Mutating a nanobody against an actinomycete polyketide cyclase

This site on a polyketide cyclase from Actinomycetes poses two chemical problems at once. An exposed strand offers backbone hydrogen bonds amid charged side chains, while beside it lies a greasy surface of leucines, proline and phenylalanine. A binder has to cover the nonpolar patch without leaving the polar groups buried and unpaired.

The target sequence is: MSTITGRRVVRASLDDAARLFLDWSQDARWRAQVRRMTVEPPGPARAGQRIVEELRFAGLDFVTPTRVEHAGPTDAEYRGGSAAVTVHGARRLQALPEGRVALVATLHIRLRGPLRPLTGLLAPSYRRLQEHDLDRLARILDSGTPDGDRAPLRERSAT

The starting nanobody (VHH) is: QVQLVESGGGLVQPGGSLRLSCAASGFTFDDYMMNWVRQPPGKGLEWVSGIIAIGNAKVYADSVEGRFTIIRDNDKKMVYLQMTSLKTEDTAVYYCAKDIVFGLSGDGPRVDHEGQGTQVTVSS

A model of the two together, with the target as the first chain:
Amino acid sequence: MSTITGRRVVRASLDDAARLFLDWSQDARWRAQVRRMTVEPPGPARAGQRIVEELRFAGLDFVTPTRVEHAGPTDAEYRGGSAAVTVHGARRLQALPEGRVALVATLHIRLRGPLRPLTGLLAPSYRRLQEHDLDRLARILDSGTPDGDRAPLRERSAT
Amino acid sequence: QVQLVESGGGLVQPGGSLRLSCAASGFTFDDYMMNWVRQPPGKGLEWVSGIIAIGNAKVYADSVEGRFTIIRDNDKKMVYLQMTSLKTEDTAVYYCAKDIVFGLSGDGPRVDHEGQGTQVTVSS
Repeated sequence: MSTITGRRVVRASLDDAARLFLDWSQDARWRAQVRRMTVEPPGPARAGQRIVEELRFAGLDFVTPTRVEHAGPTDAEYRGGSAAVTVHGARRLQALPEGRVALVATLHIRLRGPLRPLTGLLAPSYRRLQEHDLDRLARILDSGTPDGDRAPLRERSAT
Repeated sequence: QVQLVESGGGLVQPGGSLRLSCAASGFTFDDYMMNWVRQPPGKGLEWVSGIIAIGNAKVYADSVEGRFTIIRDNDKKMVYLQMTSLKTEDTAVYYCAKDIVFGLSGDGPRVDHEGQGTQVTVSS
């Protein structure tokens, strides 16, 4: 089991941060390797919500179902997996002085089946991906105006 | 146009060796895990081995581990499968694949192959 934690401080309201960070249907706007996020019921995180993540990572396609186990105004926790991976994660917002908010993401992940021997090799690469994605989210939130629903053009050649 | 062209199959006795080759074109080779899959007579596809670009890390099905070696050459866009200690149950059409999806089924990865494959027959 590898643990990956990331933290960013942004200048945004809790509501604006929660609209992106605590709504998994929005992940494709800031996570570059997510091809699709399907949530049921639609909308922000709520306990019992089912999530299916379609991710392209390290040259592989992953389809990972999860379920939100807890969701509040400033945090959400999810757990799940597939035959290829087990995941347990959380996202949390912390209000800070002077109109700032900390974004905290924690993920516990383990590869399963034929990919199991690769967990230690791939975890550093996934940590770097998470750091890049959090930087993108921070840029969107610091601007005070979302930049539409997609990445800059030169970064959109893959689907 | 994605193309994967397999070669190197043939008839061999049990205990023998073969080396399969796969020539790839039409996609960014370095962005993909490359795989060998096989279809035994009258059966569905079975994943055999894969190699990812990161660290050239290799993974194998339990049935072939220790006997088969997967190799990739990113400069030549080639994937190889060195097979040794062949058994009659290794008889199959072998395919090279780049489109493999993990997580859809509890029985293992889902595979789409592009080429015609290469026949390996292990018979005494």

Residues are numbered sequentially along each chain, not by an antibody scheme. Every verdict on binding, like every structure here, comes from prediction rather than measurement.

At the start, binder Phe102 pairs its backbone with the target strand and rests its ring on the adjacent hydrophobic surface. Binder Asp31, Tyr32 and Met33 meet the stretch from target Arg56 to Leu60, while binder Trp47, Ile52, Ile54 and Val59 cover target Pro114 and the helix that follows. Each variant is made from the best design so far, the parent sequence, and compared with it. Mutations always refer to the binder.

The first variant combines I100V and F102G. Binder Ile100 only grazes target Asp61, whereas Phe102 contacts target Leu60, Phe62, Ala84 and Leu115 and makes backbone hydrogen bonds to Asp61 and Val63. By the model, this variant is far less likely to bind. No reliable pose emerges. Glycine removes the ring and loosens the backbone, a plausible cause, although the two mutations are not separated here.

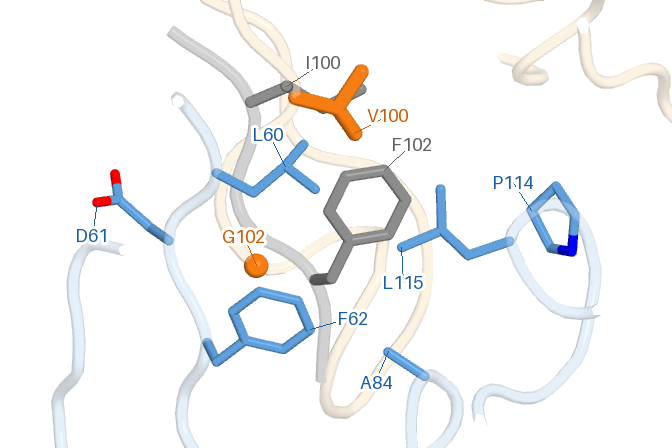
F102G and I100V, with old side chains in gray, new ones in orange, and target residues including Leu60, Phe62 and Leu115 in blue. Only one of the repeated predictions is pictured each time, with dashes for its possible hydrogen bonds; the text goes by what most predictions agree on, which may be fewer bonds.

Next come Y32Q, V59R and I100K. Binder Tyr32 lies against target Arg56, Val59 against target Pro114 and Leu118, and Ile100 at the fringe of target Asp61. The predicted likelihood of binding falls steeply, and the model cannot place the nanobody with confidence. A charged arginine may be a poor partner for proline and leucine, but the other mutations could also contribute.

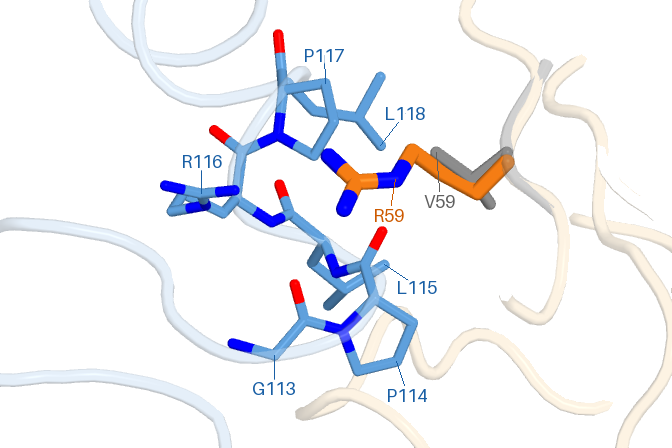
V59R, laid onto the parent's pose, near target Pro114, Arg116 and Leu118.

D31Q, I54S and A57M alter binder Asp31, whose backbone hydrogen-bonds to target Arg56, Ile54, which touches target Ala58 and Leu121, and Ala57, which skims target Leu118 and Leu121. The model finds binding much less likely and gives no dependable complex. Serine may surrender nonpolar contact, and methionine may crowd the helix.

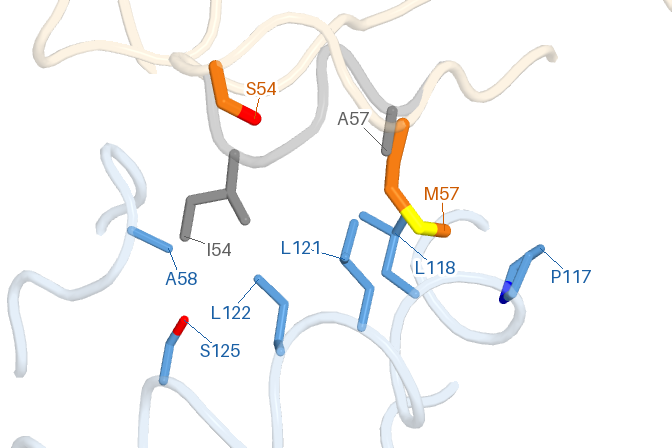
A57M and I54S, laid onto the parent's pose, with target Ala58, Leu118 and Leu121.

I52L and A57F both face the target helix, where binder Ile52 sits on target Leu118 and Leu122 and binder Ala57 makes only glancing contact. This pair is far less likely to bind, by the model, and its placement is uncertain. Both replacements are hydrophobic, which suggests a problem of shape.

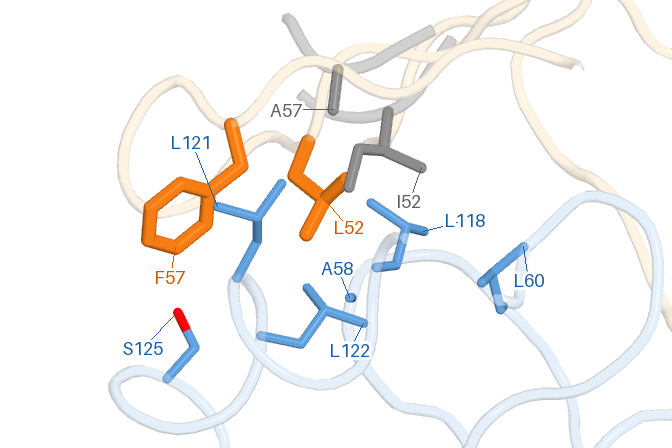
I52L and A57F beside target Leu118, Leu121 and Leu122.

Another variant carries A53Q, A57F and F102G. Binder Ala53 has no consistent partner, Ala57 borders the helix, and Phe102 engages the strand and the hydrophobic patch. Binding again becomes much less likely in the model, with no trustworthy pose. A57F and F102G have each appeared in an earlier setback, so either could be responsible, and the effect of A53Q is unknown.

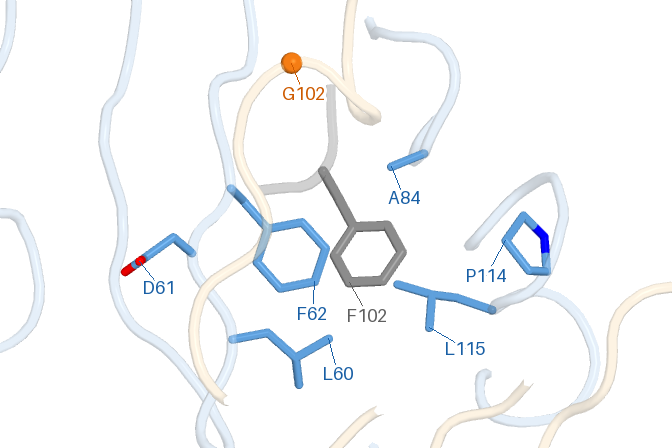
F102G, laid onto the parent's pose, with target Leu60, Phe62, Ala84 and Leu115.

Y32W and I52Y enlarge the binder residues that touch target Arg56 and target Leu118 and Leu122, respectively. The model rates the result far less likely to bind and settles on no clear arrangement. Tyrosine may be too bulky or polar for the space among the leucines, or tryptophan may sit badly beside the arginine.

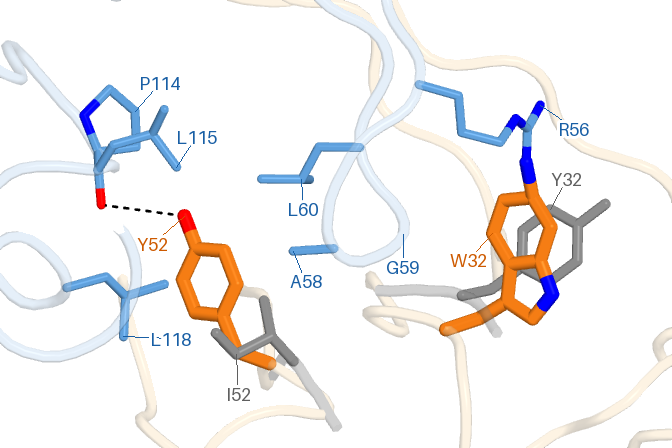
I52Y and Y32W with target Arg56, Leu60 and Leu118.

D31L, Y32L and M33F rewrite part of the first binding loop. Binder Asp31 and Tyr32 contact target Arg56, while Met33 leans on target Leu60 and shares a backbone hydrogen bond with target Gly59. The computed chance of binding drops sharply. There is no reliable pose to inspect, but a wholly nonpolar run of side chains plausibly suits the arginine poorly.

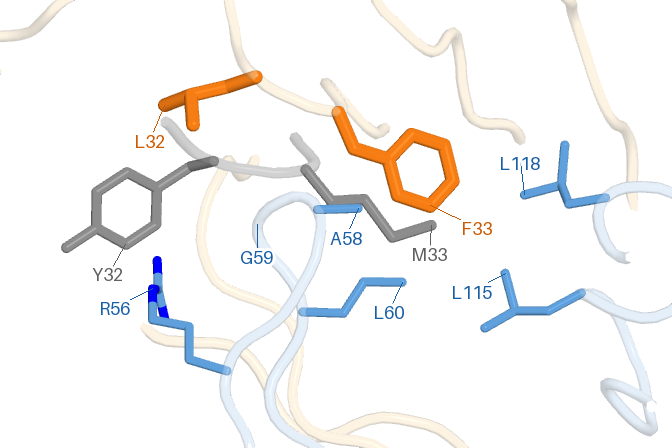
M33F and Y32L near target Arg56, Gly59 and Leu60.

Still on the starting sequence, I100V is paired with S105G. Binder Ile100 brushes target Asp61, and binder Ser105 has no lasting contact. This variant is more likely to bind, by the model, and becomes the parent sequence. Val100 touches just as lightly and Gly105 finds no partner, so contacts do not explain the gain. The result does make F102G the likelier culprit in the first variant.

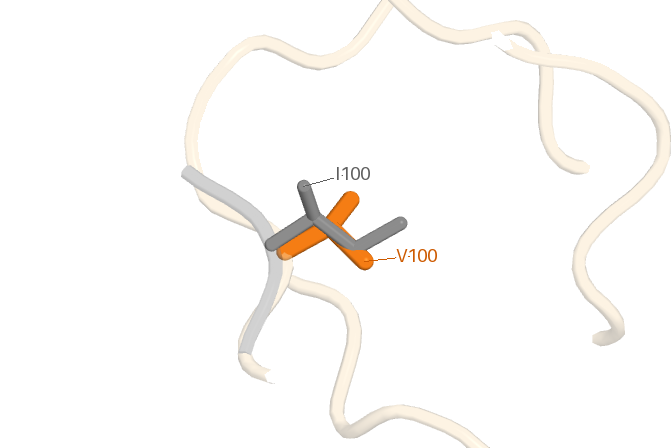
I100V, with no target residue close enough to be drawn.

Y32W and V101H replace binder Tyr32, which rests on target Arg56, and Val101, which rests on target Asp61. Predicted binding is far less likely, and no convincing complex forms. Tryptophan at binder position 32 is again under suspicion, though histidine could also disturb the loop that pairs with the strand.

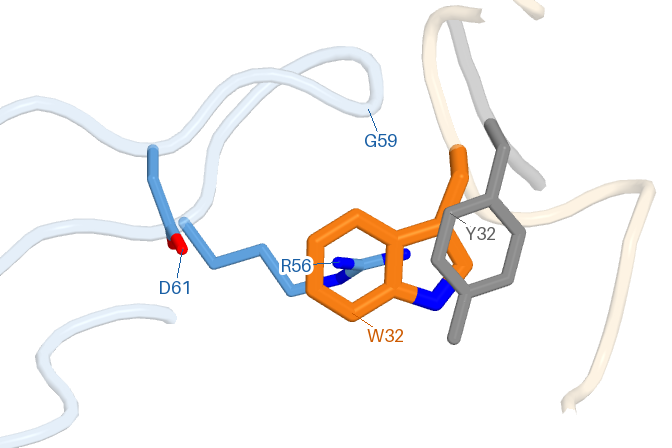
Y32W beside target Arg56, Gly59 and Asp61.

Y32H, G55K and F102W come together. In the parent sequence, Tyr32 lies on target Arg56, Gly55 has no regular contact, and Phe102 meets target Leu60, Phe62 and Leu115 while pairing with the strand. The model judges this variant far more likely to bind, and all three mutations are carried forward. Binder His32 now hydrogen-bonds to target Arg56, and Lys55 lies against target Leu121, presumably through its hydrocarbon stem. Trp102 keeps the backbone pairing and contacts target Phe62, Ala84, Pro114 and Leu115. The backbone bonds from binder Asp31 to target Arg56 and from binder Met33 to target Gly59 disappear. Broader coverage by the indole and a polar partner for the arginine may outweigh those losses, but no single mutation can take the credit.

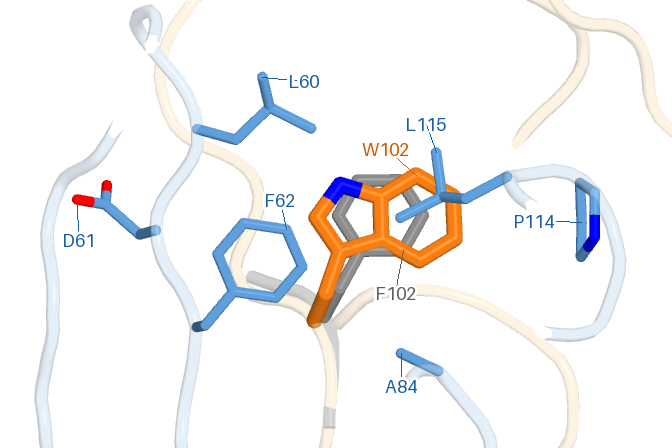
F102W among target Phe62, Ala84, Pro114 and Leu115.

N56G and V101I change binder Asn56, which has no stable contact, and Val101, which now only grazes target Asp61 and Val63. By the model, binding is about as likely as before, and the parent sequence stays. Gly56 and Ile101 repeat the sparse contacts of the old residues, consistent with peripheral roles.

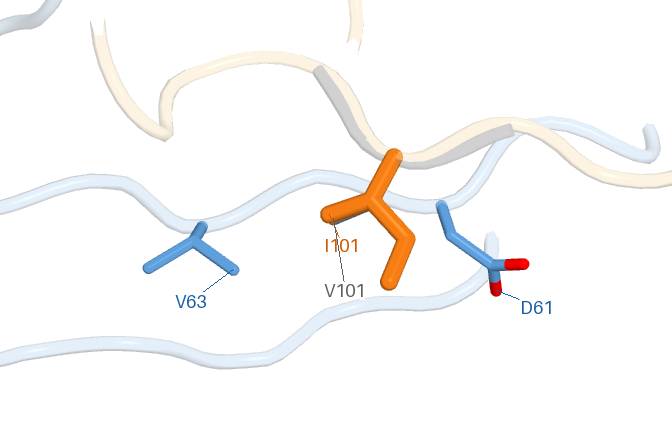
V101I next to target Asp61 and Val63.

K55I and A57F act where binder Lys55 meets target Leu121 and Ala57 skims target Leu118 and Leu121. The variant comes out much less likely to bind in the model. Phe57 does gain contact with target Pro117, Leu118 and Leu121, and binder Val101 with target Val63. However, Ile55 hardly reaches the helix, binder Ile54 loses target Leu121, and binder Val59 loses target Leu115 and Leu118. The new ring seems to win its contacts at its neighbors' expense.

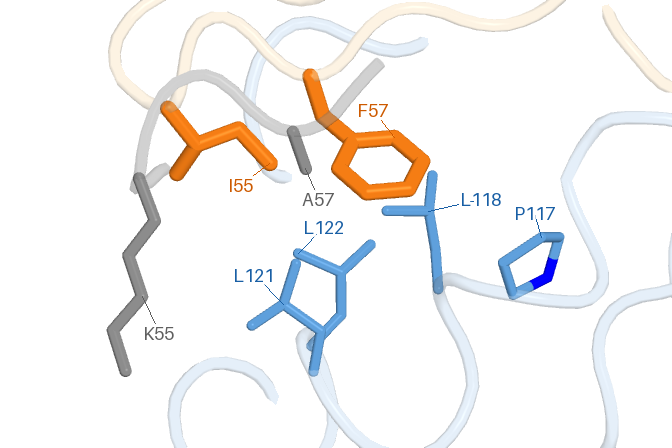
A57F and K55I with target Pro117, Leu118, Leu121 and Leu122.

H32Y and W102F restore two starting residues, replacing the histidine bonded to target Arg56 and the tryptophan on the hydrophobic patch. The modelled likelihood of binding falls a long way. Binder Tyr32 touches the arginine without the hydrogen bond, and Phe102 keeps the strand pairing but contacts target Leu60 in place of Pro114. Since binder Lys55 remains, at least one of His32 and Trp102 evidently matters.

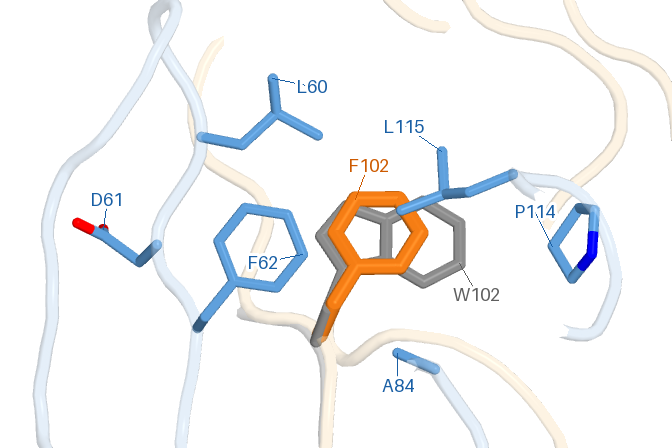
W102F with target Leu60, Phe62, Pro114 and Leu115.

M33F and V100E replace binder Met33, on target Leu60, and Val100, at the edge of target Asp61. The model makes this variant far less likely to bind. Phe33 keeps the leucine contact and even regains the backbone bond to target Gly59, while Glu100 stays marginal. The contacts give no clear cause, though repulsion between the glutamate and target Asp61 is possible.

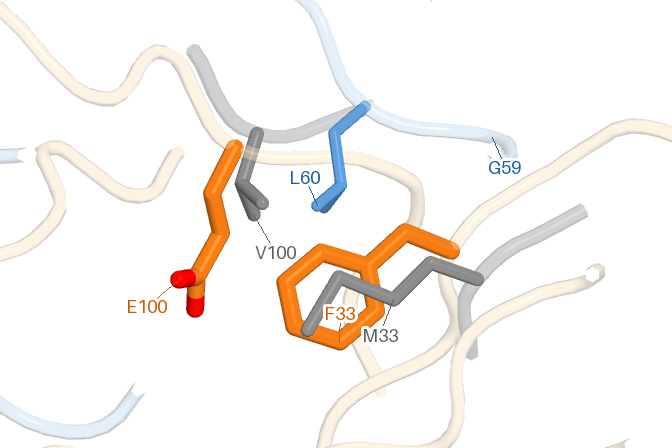
M33F and V100E with target Gly59 and Leu60.

H32W and M33L exchange the binder residues that hydrogen-bond to target Arg56 and touch target Leu60. Binding is predicted to be much less likely. Trp32 lies against the arginine with no hydrogen bond, Leu33 contacts target Gly59 and Leu60, and binder Ile52 loses target Leu118. Both the missing polar interaction and the shifted packing could contribute.

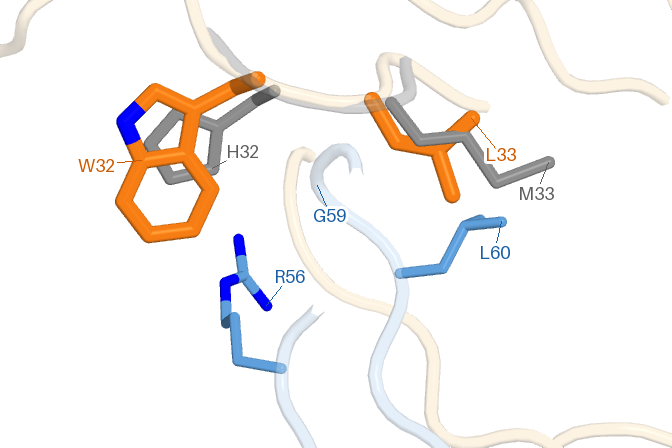
M33L and H32W near target Arg56, Gly59 and Leu60.

D31G, M33L and I52V affect binder Asp31, lightly touching target Arg56 and Gly59, Met33, on target Leu60, and Ile52, on target Leu118. By the model, this too is far less likely to bind. Gly31 has no consistent contact, but Leu33 and Val52 keep the same partners, so the contacts explain little. A looser fit or a more flexible loop may be involved.

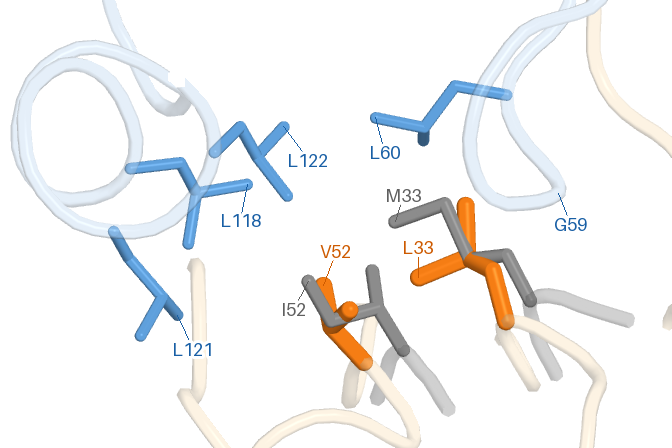
I52V and M33L with target Leu60, Leu118 and Leu122.

V101I and W102F alter adjacent binder residues, the valine grazing target Asp61 and Val63 and the tryptophan spanning target Phe62, Ala84, Pro114 and Leu115. The computed likelihood of binding drops heavily. Ile101 remains peripheral, Phe102 again trades target Pro114 for Leu60, and binder Ile54 picks up target Ala58. Because V101I is tolerated alongside N56G, losing the indole is the more probable cause.

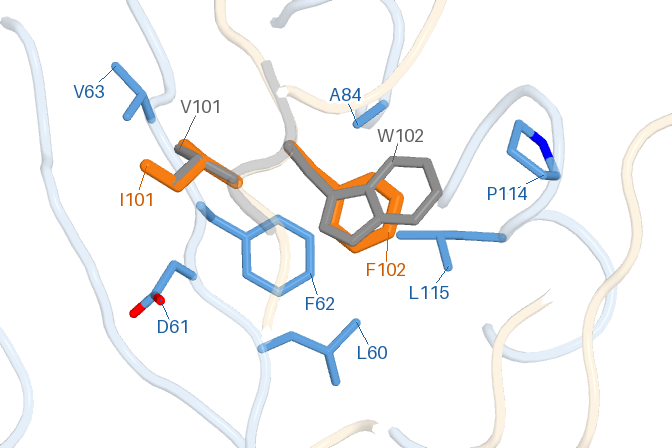
W102F and V101I with target Asp61, Phe62, Val63 and Pro114.

V101I is then combined with D112S. Binder Val101 lightly touches target Asp61 and Val63, and binder Asp112 has no persistent contact. The variant is more likely to bind, by the model, and both mutations are kept. Neither new side chain adds a contact, although binder Met33 recovers its backbone bond to target Gly59. Removing a negative charge may help indirectly, but D112S is never tested alone.

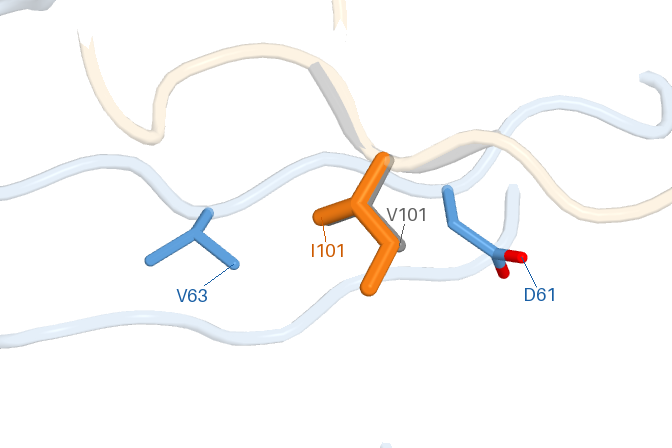
V101I beside target Asp61 and Val63.

This variant is the best overall and is predicted to be far more likely to bind than the start, with a confidently modelled interface. It carries Y32H, G55K, I100V, V101I, F102W, S105G and D112S.

Its sequence is: QVQLVESGGGLVQPGGSLRLSCAASGFTFDDHMMNWVRQPPGKGLEWVSGIIAIKNAKVYADSVEGRFTIIRDNDKKMVYLQMTSLKTEDTAVYYCAKDVIWGLGGDGPRVSHEGQGTQVTVSS

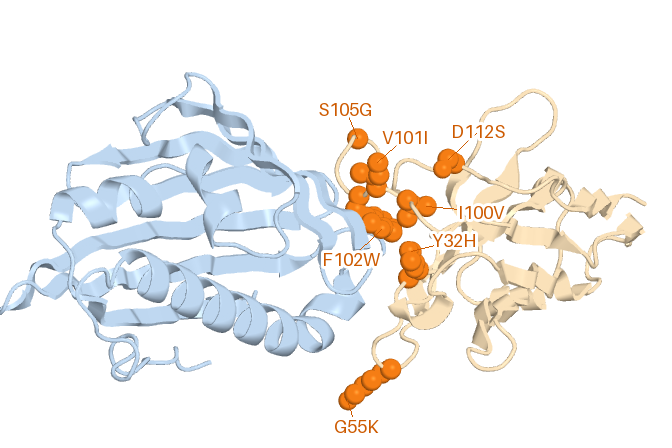
The whole final complex, with the target in pale blue, the binder in pale orange, and side chains that differ from the start as orange spheres.

The predictions favor a binder that pairs its backbone with target Asp61 and Val63 and, from that same position, 102, lays a large aromatic ring across target Leu60, Phe62, Ala84, Pro114 and Leu115. Tryptophan appears preferable to phenylalanine, with binder Leu104 alongside on target Val63. Near target Arg56, they favor a compact hydrogen-bonding residue, binder His32, followed by Met33 against target Gly59 and Leu60. Binder Trp47, Ile52, Ile54, Lys55 and Val59 supply the nonpolar cover for target Pro114, Leu118 and Leu121, with binder position 57 kept small. Mutations at the margins can also help without making contacts of their own.

The predictions disfavor variants with glycine at binder position 102, tryptophan at 32, bulk at 57, charge at 59 or 100, or replacements for Met33 and Ile52, though each of these is seen only in combination with other mutations. Binder Asp99 remains close to the like charge of target Asp61, an untested reason to avoid adding more negative charge there.